Q: What are the two sequences?

A: The target is an ATP-binding protein from Actinomycetes, possibly just one domain of it: MRTLHEAVDRCRTLVVEGPDGIARSGLLAELVRSGFMIRRSRGHLHHVDPTRPYRELLAAPGRLAVDGGIIHELVYGPLRRGHSRVTWIQALDFAESVAERDGALLHLTDSGHRPDSESAEAADAYRRAFRTLAQHVPVVTLDVGGPSPPIRAPSAPDLQLGRCKGQLTVGWKQTA

The starting design is an 80-residue minibinder: SSISEAFRVELEDGRVVDVSVRKEGDRVDVRARLGDDNSVSVTLLPDSATIDWDFDDLDEDDQEMLVDIALSAASAFSRQ

Modelled complex:
């Protein structure tokens, strides 16, 4: 299995993963048009069983596209906290669960992105992880690339619990 | 030429984020809604982005998730 078209045609379950900031919503919209329902984890690890959110996502009936997966913690845990809360055994078990559901992993890359140090390390870690996982589950690598605007989610000072409204404008210079 | 797209993202607890995207020329407008009370809108231009949020008792992780969905959609459709 080498293409998105083959994955869409043959798979009941697709799990979409790539580095933070990679543009994936265009792909997700195409998957919806192809008959997939999109599910997404809140991004939190369960404090007792870090795999639980991902297993719950797989419990949905029908044709399922999962936005985000277990590899994120394997990549970003070490980069941000010095360790992963998810083991490789757990990641392999999840990959096998995806395969048992007639599924594949979609590895997103962005050749047009200009990474900072963390983004470059994350991209390399994802590449290594998907190479290993390809021995257990179909993996399709998709370049969603082209230059993207350098925008980021607001951080804690701009987001608060309770009722809040706000606006943030970020500007940058176009590279010509 | 303009593009208008809508899709839904179901969360693990059964809640649904409704995403709408409109692109006119180089301008992309996205709105991501979680229920009636929580939304993020993004206006993306070639040299700037404006993010508007309106949250009611939404925890920080759901706020960040909703913003991430909206920004990802804006970025993806800016390339179409």
């Amino acid at each position: 299995m080498r293409t998105l078209h083959e994955a869409v045609d043959r798979c009941r379950t697709l799990v979409v993963e790539g580095p933070d900031g990679i543009a994936r919503s265009g792909l997700l919209a195409e998957l919806v048009r192809s008959g997939f329902m999109i599910r997404r984890s809140r991004g939190h690890l369960h404090h007792v069983d870090p795999t639980r959110p991902y297993r719950e996502l797989l419990a949905a009936p029908g044709r399922l596209a999962v936005d985000g997966g277990i590899i994120h913690e394997l990549v970003y845990g070490p980069l941000r906290r010095g360790h992963s809360r998810v083991t490789w055994i757990q990641a392999l078990d999840f990959a096998e669960s995806v395969a048992e559901r007639d599924g594949a992993l979609l590895h997103l890359t962005d050749s047009g992105h200009r990474p900072d140090s963390e983004s470059a390390e994350a991209a390399d870690a994802y590449r290594r992880a998907f190479r290993t996982l390809a021995q257990h589950v179909p993996v399709v690598t998709l370049d969603v690339g082209g230059p993207s605007p350098p925008i980021r989610a607001p951080s804690a000072p701009d987001l608060q619990l309770g009722r809040c409204k706000g606006q943030l404008t970020v500007g940058w210079k176009q590279t010509a | 030429s303009s593009i208008s797209e809508a899709f839904r993202v179901e969360l693990e607890d059964g809640r649904v984020v409704d995403v709408s995207v409109r692109k006119e020329g180089d301008r992309v407008d996205v709105r991501a809604r979680l229920g009636d009370d929580n939304s993020v809108s993004v206006t993306l231009l070639p040299d700037s982005a404006t993010i508007d949020w309106d949250f009611d008792d939404l925890d920080e992780d759901d706020q960040e998730m909703l913003v991430d969905i909206a920004l990802s959609a804006a970025s993806a459709f800016s390339r179409q």

Q: Where do they meet?

A: The binder's first strand pairs with target I38 to R40, near the positive R39 and R42. Its fifth strand and flanking loops follow target C164 to W172. Its helix runs from target L159 past R40 and S25 toward D110. All structures and outcomes here are computed, not measured in experiments.

Q: The first round swaps R15E/S78A into the binder. How would you characterise the predicted effect on binding?

A: Favourable: predicted binding improves, and both swaps are kept. Binder R15, on the second strand, sits near the like charge of target R42, whereas E15 forms a salt bridge with it. Helix residue 78 only loses a faint contact with target P149. Replacing repulsion with attraction is a plausible cause, though neither swap is tested alone.

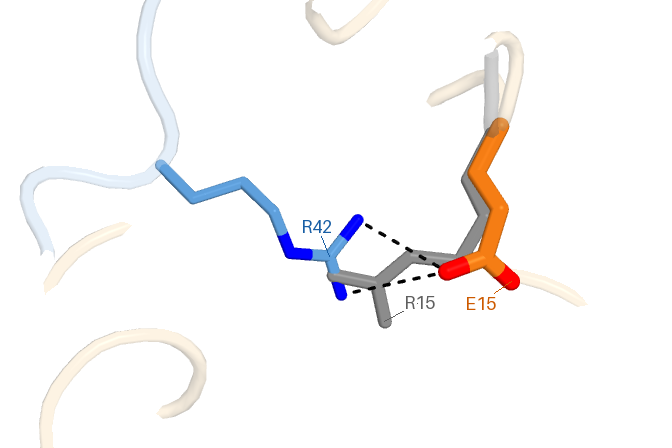
R15E beside target R42, with the old side chain gray, the new one orange and target residues blue. Here and below, any dashes link polar atoms that lie close in one sampled model; only those that persist from model to model count as bonds in the text.

Q: A colleague expects E5W/W53Q/D68Q/I69W to bind more poorly than the best design so far. Do the predictions agree?

A: Yes, predicted binding is far poorer, with no reliable placement of the binder. The swaps remove binder E5's salt bridge to target R33, and D68's to target R24 and R40. They also replace W53, whose ring lies along target L159 and C164 to L168, and enlarge I69 beside target R40. Any of these could contribute.

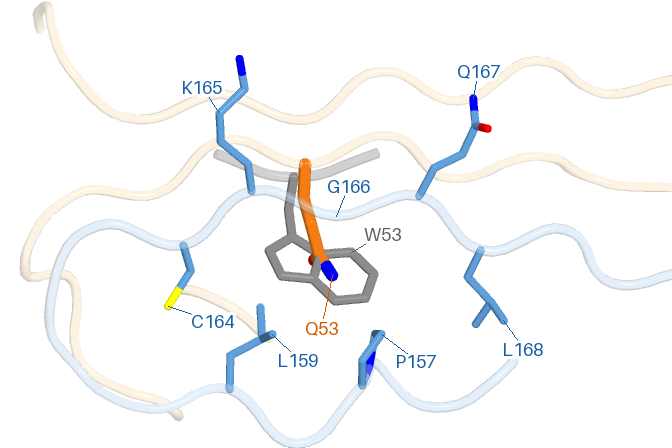
W53Q with target L159 and C164 to L168.

Q: Would D52E/Q63E be worth keeping?

A: Not especially: predicted binding barely changes, so neither stays. On the fifth strand, E52 still touches target Q167 but lacks D52's hydrogen bond. In the helix, E63 trades contact with target L159 for a hydrogen bond to the G162 backbone. The changes may offset each other.

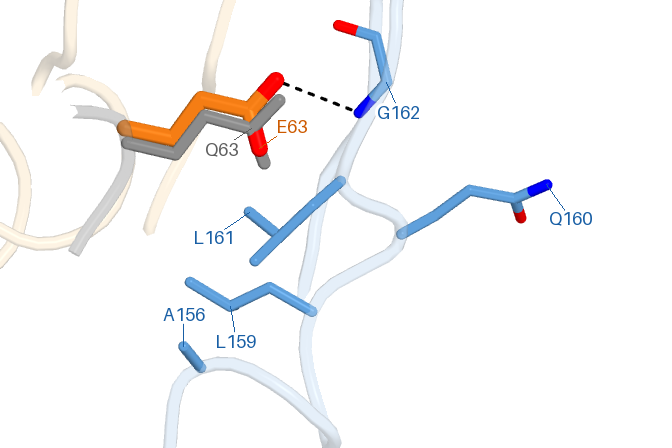
Q63E with target L159, Q160, L161 and G162.

Q: Is V9G/D61M predicted to bind better or worse than the best design so far?

A: Far worse, and the complex cannot be modelled with confidence. Binder V9 rests against target I38, and helix residue D61 against target H44. Glycine removes a nonpolar side chain and tends to destabilise strands, which may loosen the pairing, but methionine's part is unknown.

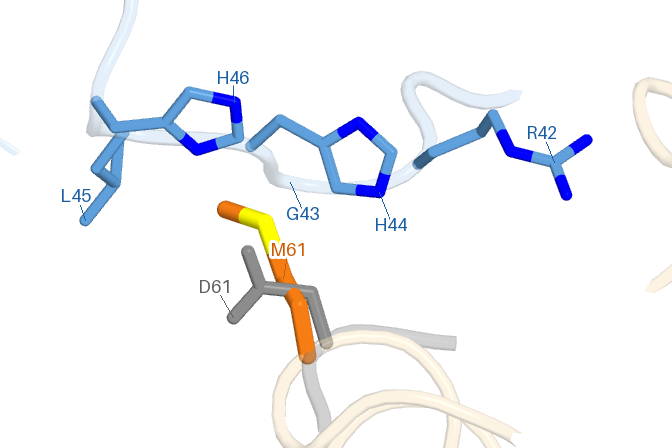
D61M laid onto the earlier design's pose, near target R42, H44 and H46.

Q: How would you describe the effect of D47N/S72N?

A: Strongly favourable: predicted binding improves greatly, and both swaps carry forward. Binder S72, in the helix, hydrogen-bonds to the backbone of target R24. N72 reaches the backbone of target I22, R24 and S25, and also bonds to S25 itself. Its longer amide can both donate and accept hydrogen bonds, which seems to suit this exposed backbone. Loop residue N47 keeps its backbone bond to target W172 and adds contact with Q174.

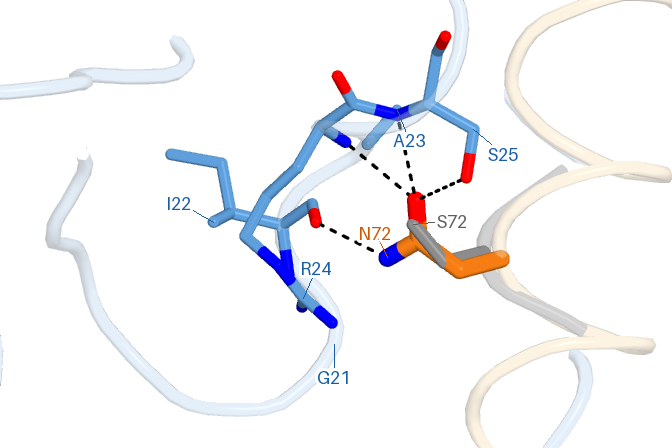
S72N with target G21 to S25.

Q: My colleague thinks A49N/A76L binds more poorly than the best design so far. Is that the prediction?

A: Yes, by a wide margin. The local contacts explain little: binder N49 keeps its backbone bond to target V170 and touches I151 and W172, while helix residue L76 still meets target S25. Possibly a polar amide is unwelcome among nonpolar neighbours, or leucine crowds a spot that fits alanine.

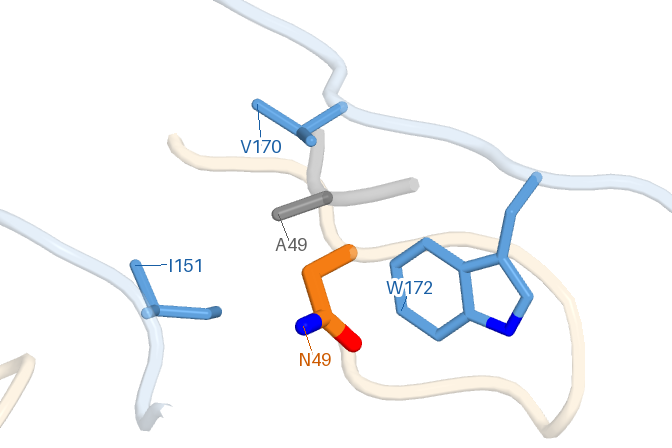
A49N with target I151, V170 and W172.

Q: If L44V/R79D were adopted, would it be worth keeping?

A: No, predicted binding declines. Binder L44, on the fourth strand, spans target P149, I151 and W172, while the shorter valine reaches only I151. Near the helix end, R79 forms a salt bridge with target D110 and hydrogen-bonds to S148 and the V144 and G145 backbone. D79 merely rests against target P149. Both losses could matter.

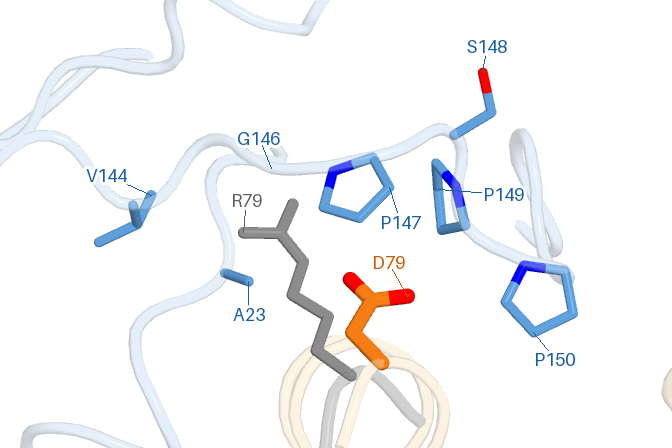
R79D with target A23, V144 and G146 to P150.

Q: Would R8K/A49L/D52W/Q63R come out better or worse than the best design so far?

A: Predicted binding is better, and all four swaps stay. Binder L49 keeps its contacts with target V170 and W172 and reaches P154, consistent with a preference for nonpolar side chains here. R63 lies along target L161 and hydrogen-bonds to the L161 and G162 backbone, where Q63 only grazed L161. W52 retains contact and a hydrogen bond with target Q167, and K8, like R8, hardly meets target I38. No single swap can take the credit.

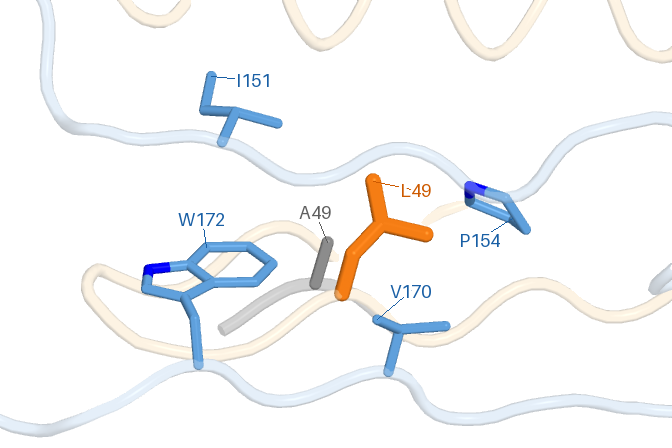
A49L with target I151, P154, V170 and W172.

Q: What is the effect of V9I/E15R/N47D/A78S?

A: Neutral: predicted binding is about the same, and the swaps are not adopted. Binder I9 meets target I38 as valine does. R15 again faces target R42, though binder D59 now bridges to that arginine. D47 loses target Q174, and S78 makes no lasting contact. Undoing three earlier swaps costs little in this combination, which hints that N72 matters more than N47.

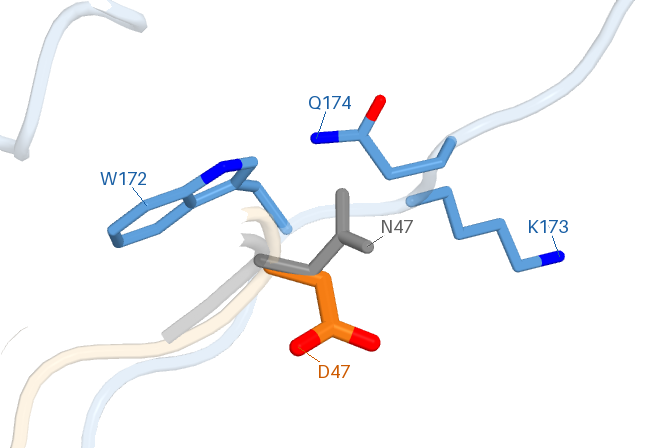
N47D with target W172, K173 and Q174.

Q: My colleague expects E12D/S48D/M65R/L71F to bind more poorly than the best design so far. What is your view?

A: Your colleague matches the prediction, which is far worse and gives no dependable arrangement. Binder loop residue E12 lies against target S41 and R42, and helix residue M65 against target R40 and R42. Arginine at 65 would add positive charge there, and aspartate at 12 has less reach. Binder S48 and L71 are only marginally in contact, but their swaps cannot be ruled out.

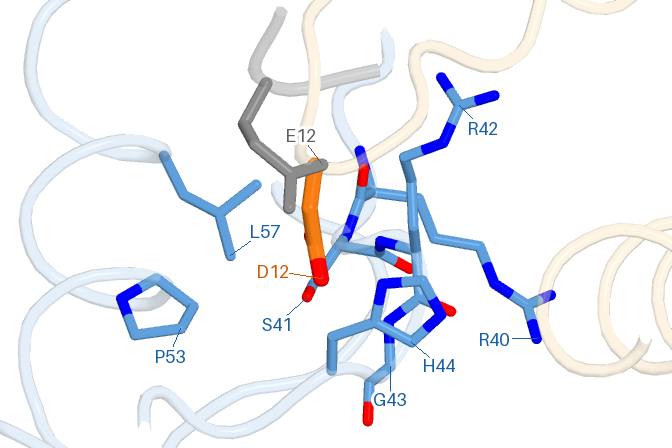
E12D laid onto the earlier design's pose, near target R40 to H44.

Q: Would L11R/N47D be worth adopting?

A: No, predicted binding drops sharply. Binder L11, on the first strand, rests against target R42, so R11 brings like charges together. Neighbouring E10 loses its salt bridge to target R39, and D47 again loses target Q174. Since N47D was tolerated in an earlier combination, R11 is the likelier cause.

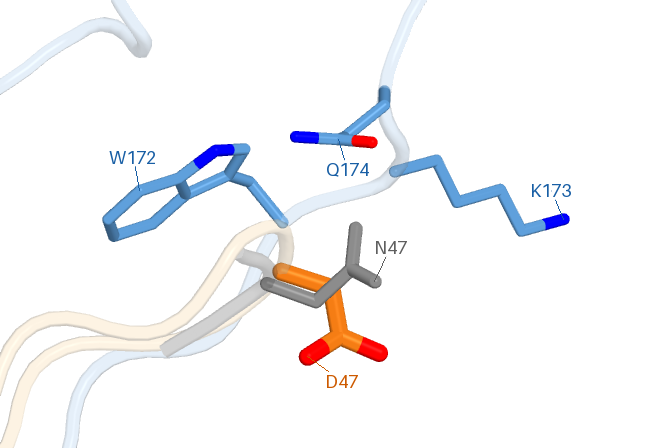
N47D beside target W172, K173 and Q174.

Q: Does R79V/Q80Y fare better or worse than the best design so far?

A: Its predicted binding is much worse. Binder V79 makes no lasting contact, giving up arginine's salt bridge to target D110, its hydrogen bond to the V144 backbone and its contacts with A23 and S148. Terminal residue 80 only brushes target G26 either way, so losing R79 probably dominates.

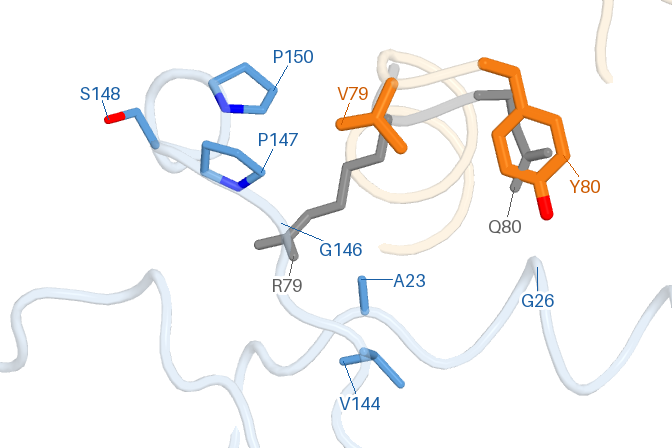
R79V/Q80Y with target A23, G26, V144 and S148.

Q: How would you characterise L11K/E15R?

A: Strongly unfavourable for predicted binding. Binder L11 and E15 both engage target R42, but their replacements hold no contact. The binder settles in a different position, and E5 and F7 lose their target partners. Added positive charge facing an arginine-rich edge plausibly drives this.

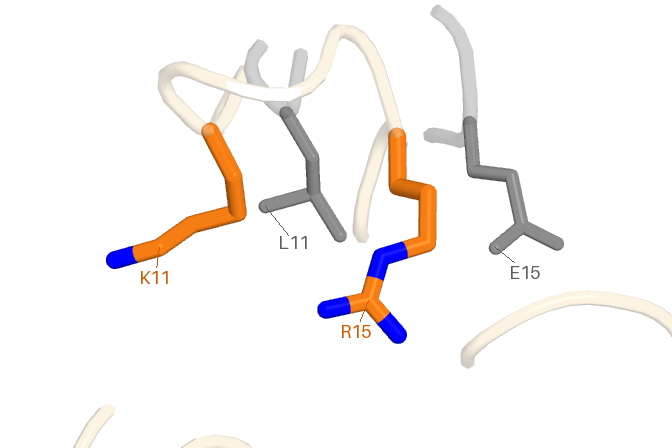
L11K/E15R, with the earlier binder superimposed on the variant.

Q: Is my colleague justified in expecting K8E/A76R to bind more poorly than the best design so far?

A: Yes, predicted binding is far weaker, and the binder is displaced. Binder A76 nestles against target A23 and S25, whereas R76 ends up skimming target M37. Residue 8 loses only a faint contact with target I38. Together with A76L, this suggests little room at 76, though neither swap is isolated.

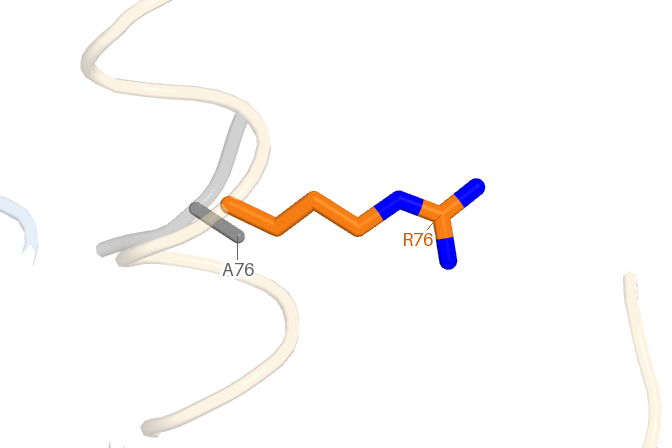
A76R, with the earlier binder superimposed on the variant.

Q: Is D62S/E64D worth keeping?

A: Not particularly: predicted binding hardly moves, and it is set aside. In the binder's helix, S62 replaces a salt bridge to target R42 with a hydrogen bond, and the shorter D64 loses target A156. Other acidic binder residues around R42 may cushion the change.

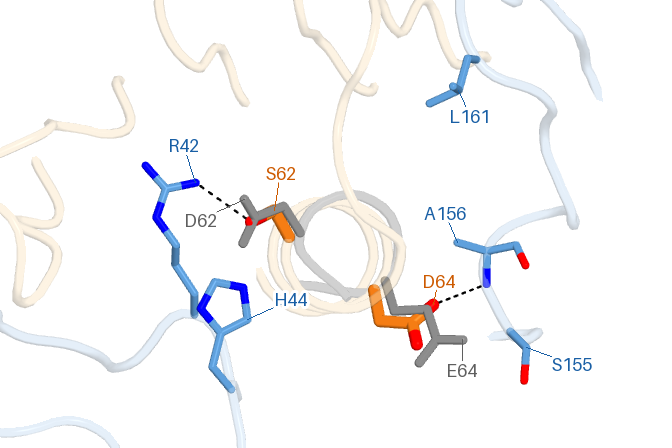
D62S/E64D with target R42, H44 and A156.

Q: Is L11D/R79Q expected to bind better or worse than the best design so far?

A: Worse. Binder D11 gains a salt bridge with target R42, but E10 loses its own with target R39. Q79 loses the bridge to target D110 and only skims A23, V144, G146 and S148. That loss may outweigh any benefit at 11, or aspartate may itself suit the strand poorly.

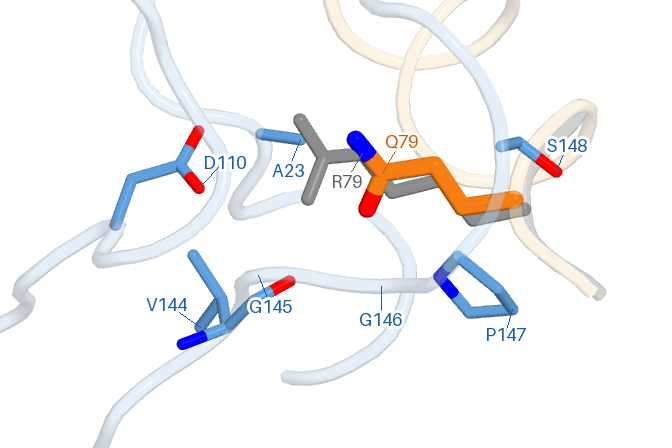
R79Q with target A23, D110 and V144 to S148.

Q: What effect does L11V/L44V have?

A: A very unfavourable one on predicted binding. The binder repositions, leaving residue 11 without target R42 and residue 44 without target I151 and W172. Valine is nonpolar too, but shorter and branched near the backbone, so leucine's reach and shape probably matter at one or both sites.

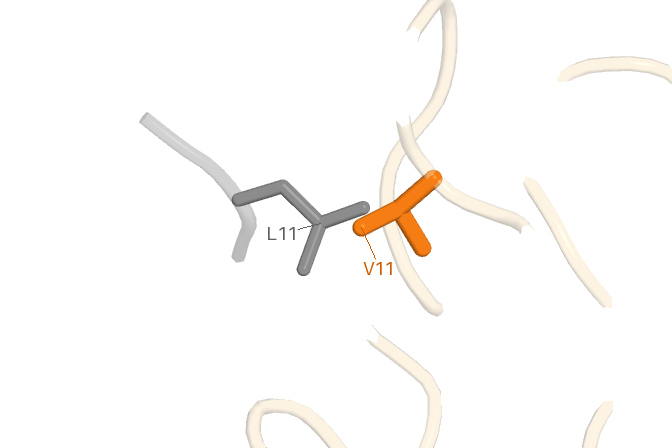
L11V, with the earlier binder superimposed on the variant.

Q: My colleague suspects E10D/E15R binds more poorly than the best design so far. Do the predictions bear that out?

A: Yes, predicted binding is much poorer. Binder E10 pairs its backbone with target I38 and R40, touches M37 and forms a salt bridge with R39. In the variant the binder sits differently, with neither D10 nor R15 holding the target. E15R was tolerated once, so the shorter, less strand-friendly aspartate is suspect, perhaps in combination with it.

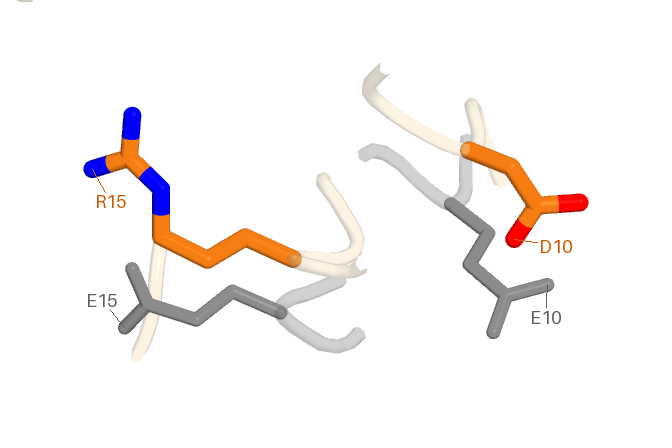
E10D/E15R, with the earlier binder superimposed on the variant.

Q: Which design is best overall?

A: The one from round eight, carrying R8K/R15E/D47N/A49L/D52W/Q63R/S72N/S78A. Its interface is modelled confidently, and its predicted binding is far better than the starting design's: SSISEAFKVELEDGEVVDVSVRKEGDRVDVRARLGDDNSVSVTLLPNSLTIWWDFDDLDEDDREMLVDIALNAASAFARQ

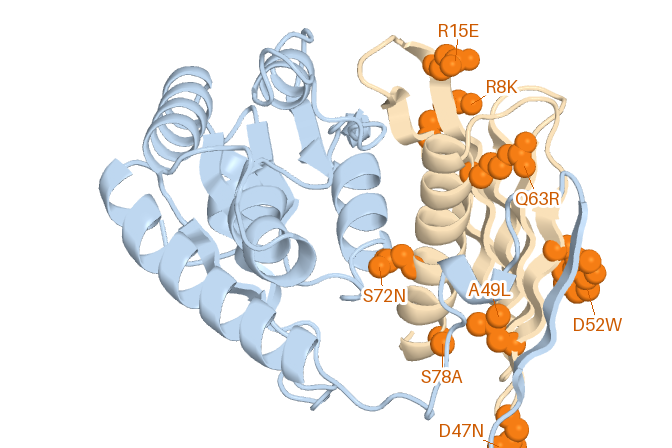
The final complex, with the target pale blue, the binder pale orange and side chains that differ from the start as orange spheres.

Q: What does this target want from a binder?

A: The predictions favour backbone pairing along two target stretches, I38 to R40 and C164 to W172, supported by suitable side chains. Because the swaps came in groups, the preferences at single positions are inferences.

Along the first stretch, they favour nonpolar binder residues at 7, 9 and 11, with acidic E5, E10, E15 and D68 facing target R33, R39, R42 and R40, respectively. Along the second, they favour binder L44 and L49 against target W172, and the broad ring of W53 by target L159. In the helix, they favour N72 bonding to the target backbone at I22, R24 and S25, a small A76, and a long, positive R79 reaching target D110. Binder positions 52 and 62 to 64 appear more forgiving.

They disfavour added positive charge near target R40 and R42, glycine at binder position 9, a polar residue at 49, bulk at 76, shorter side chains at 10, 11 and 44, and the loss of arginine at 79.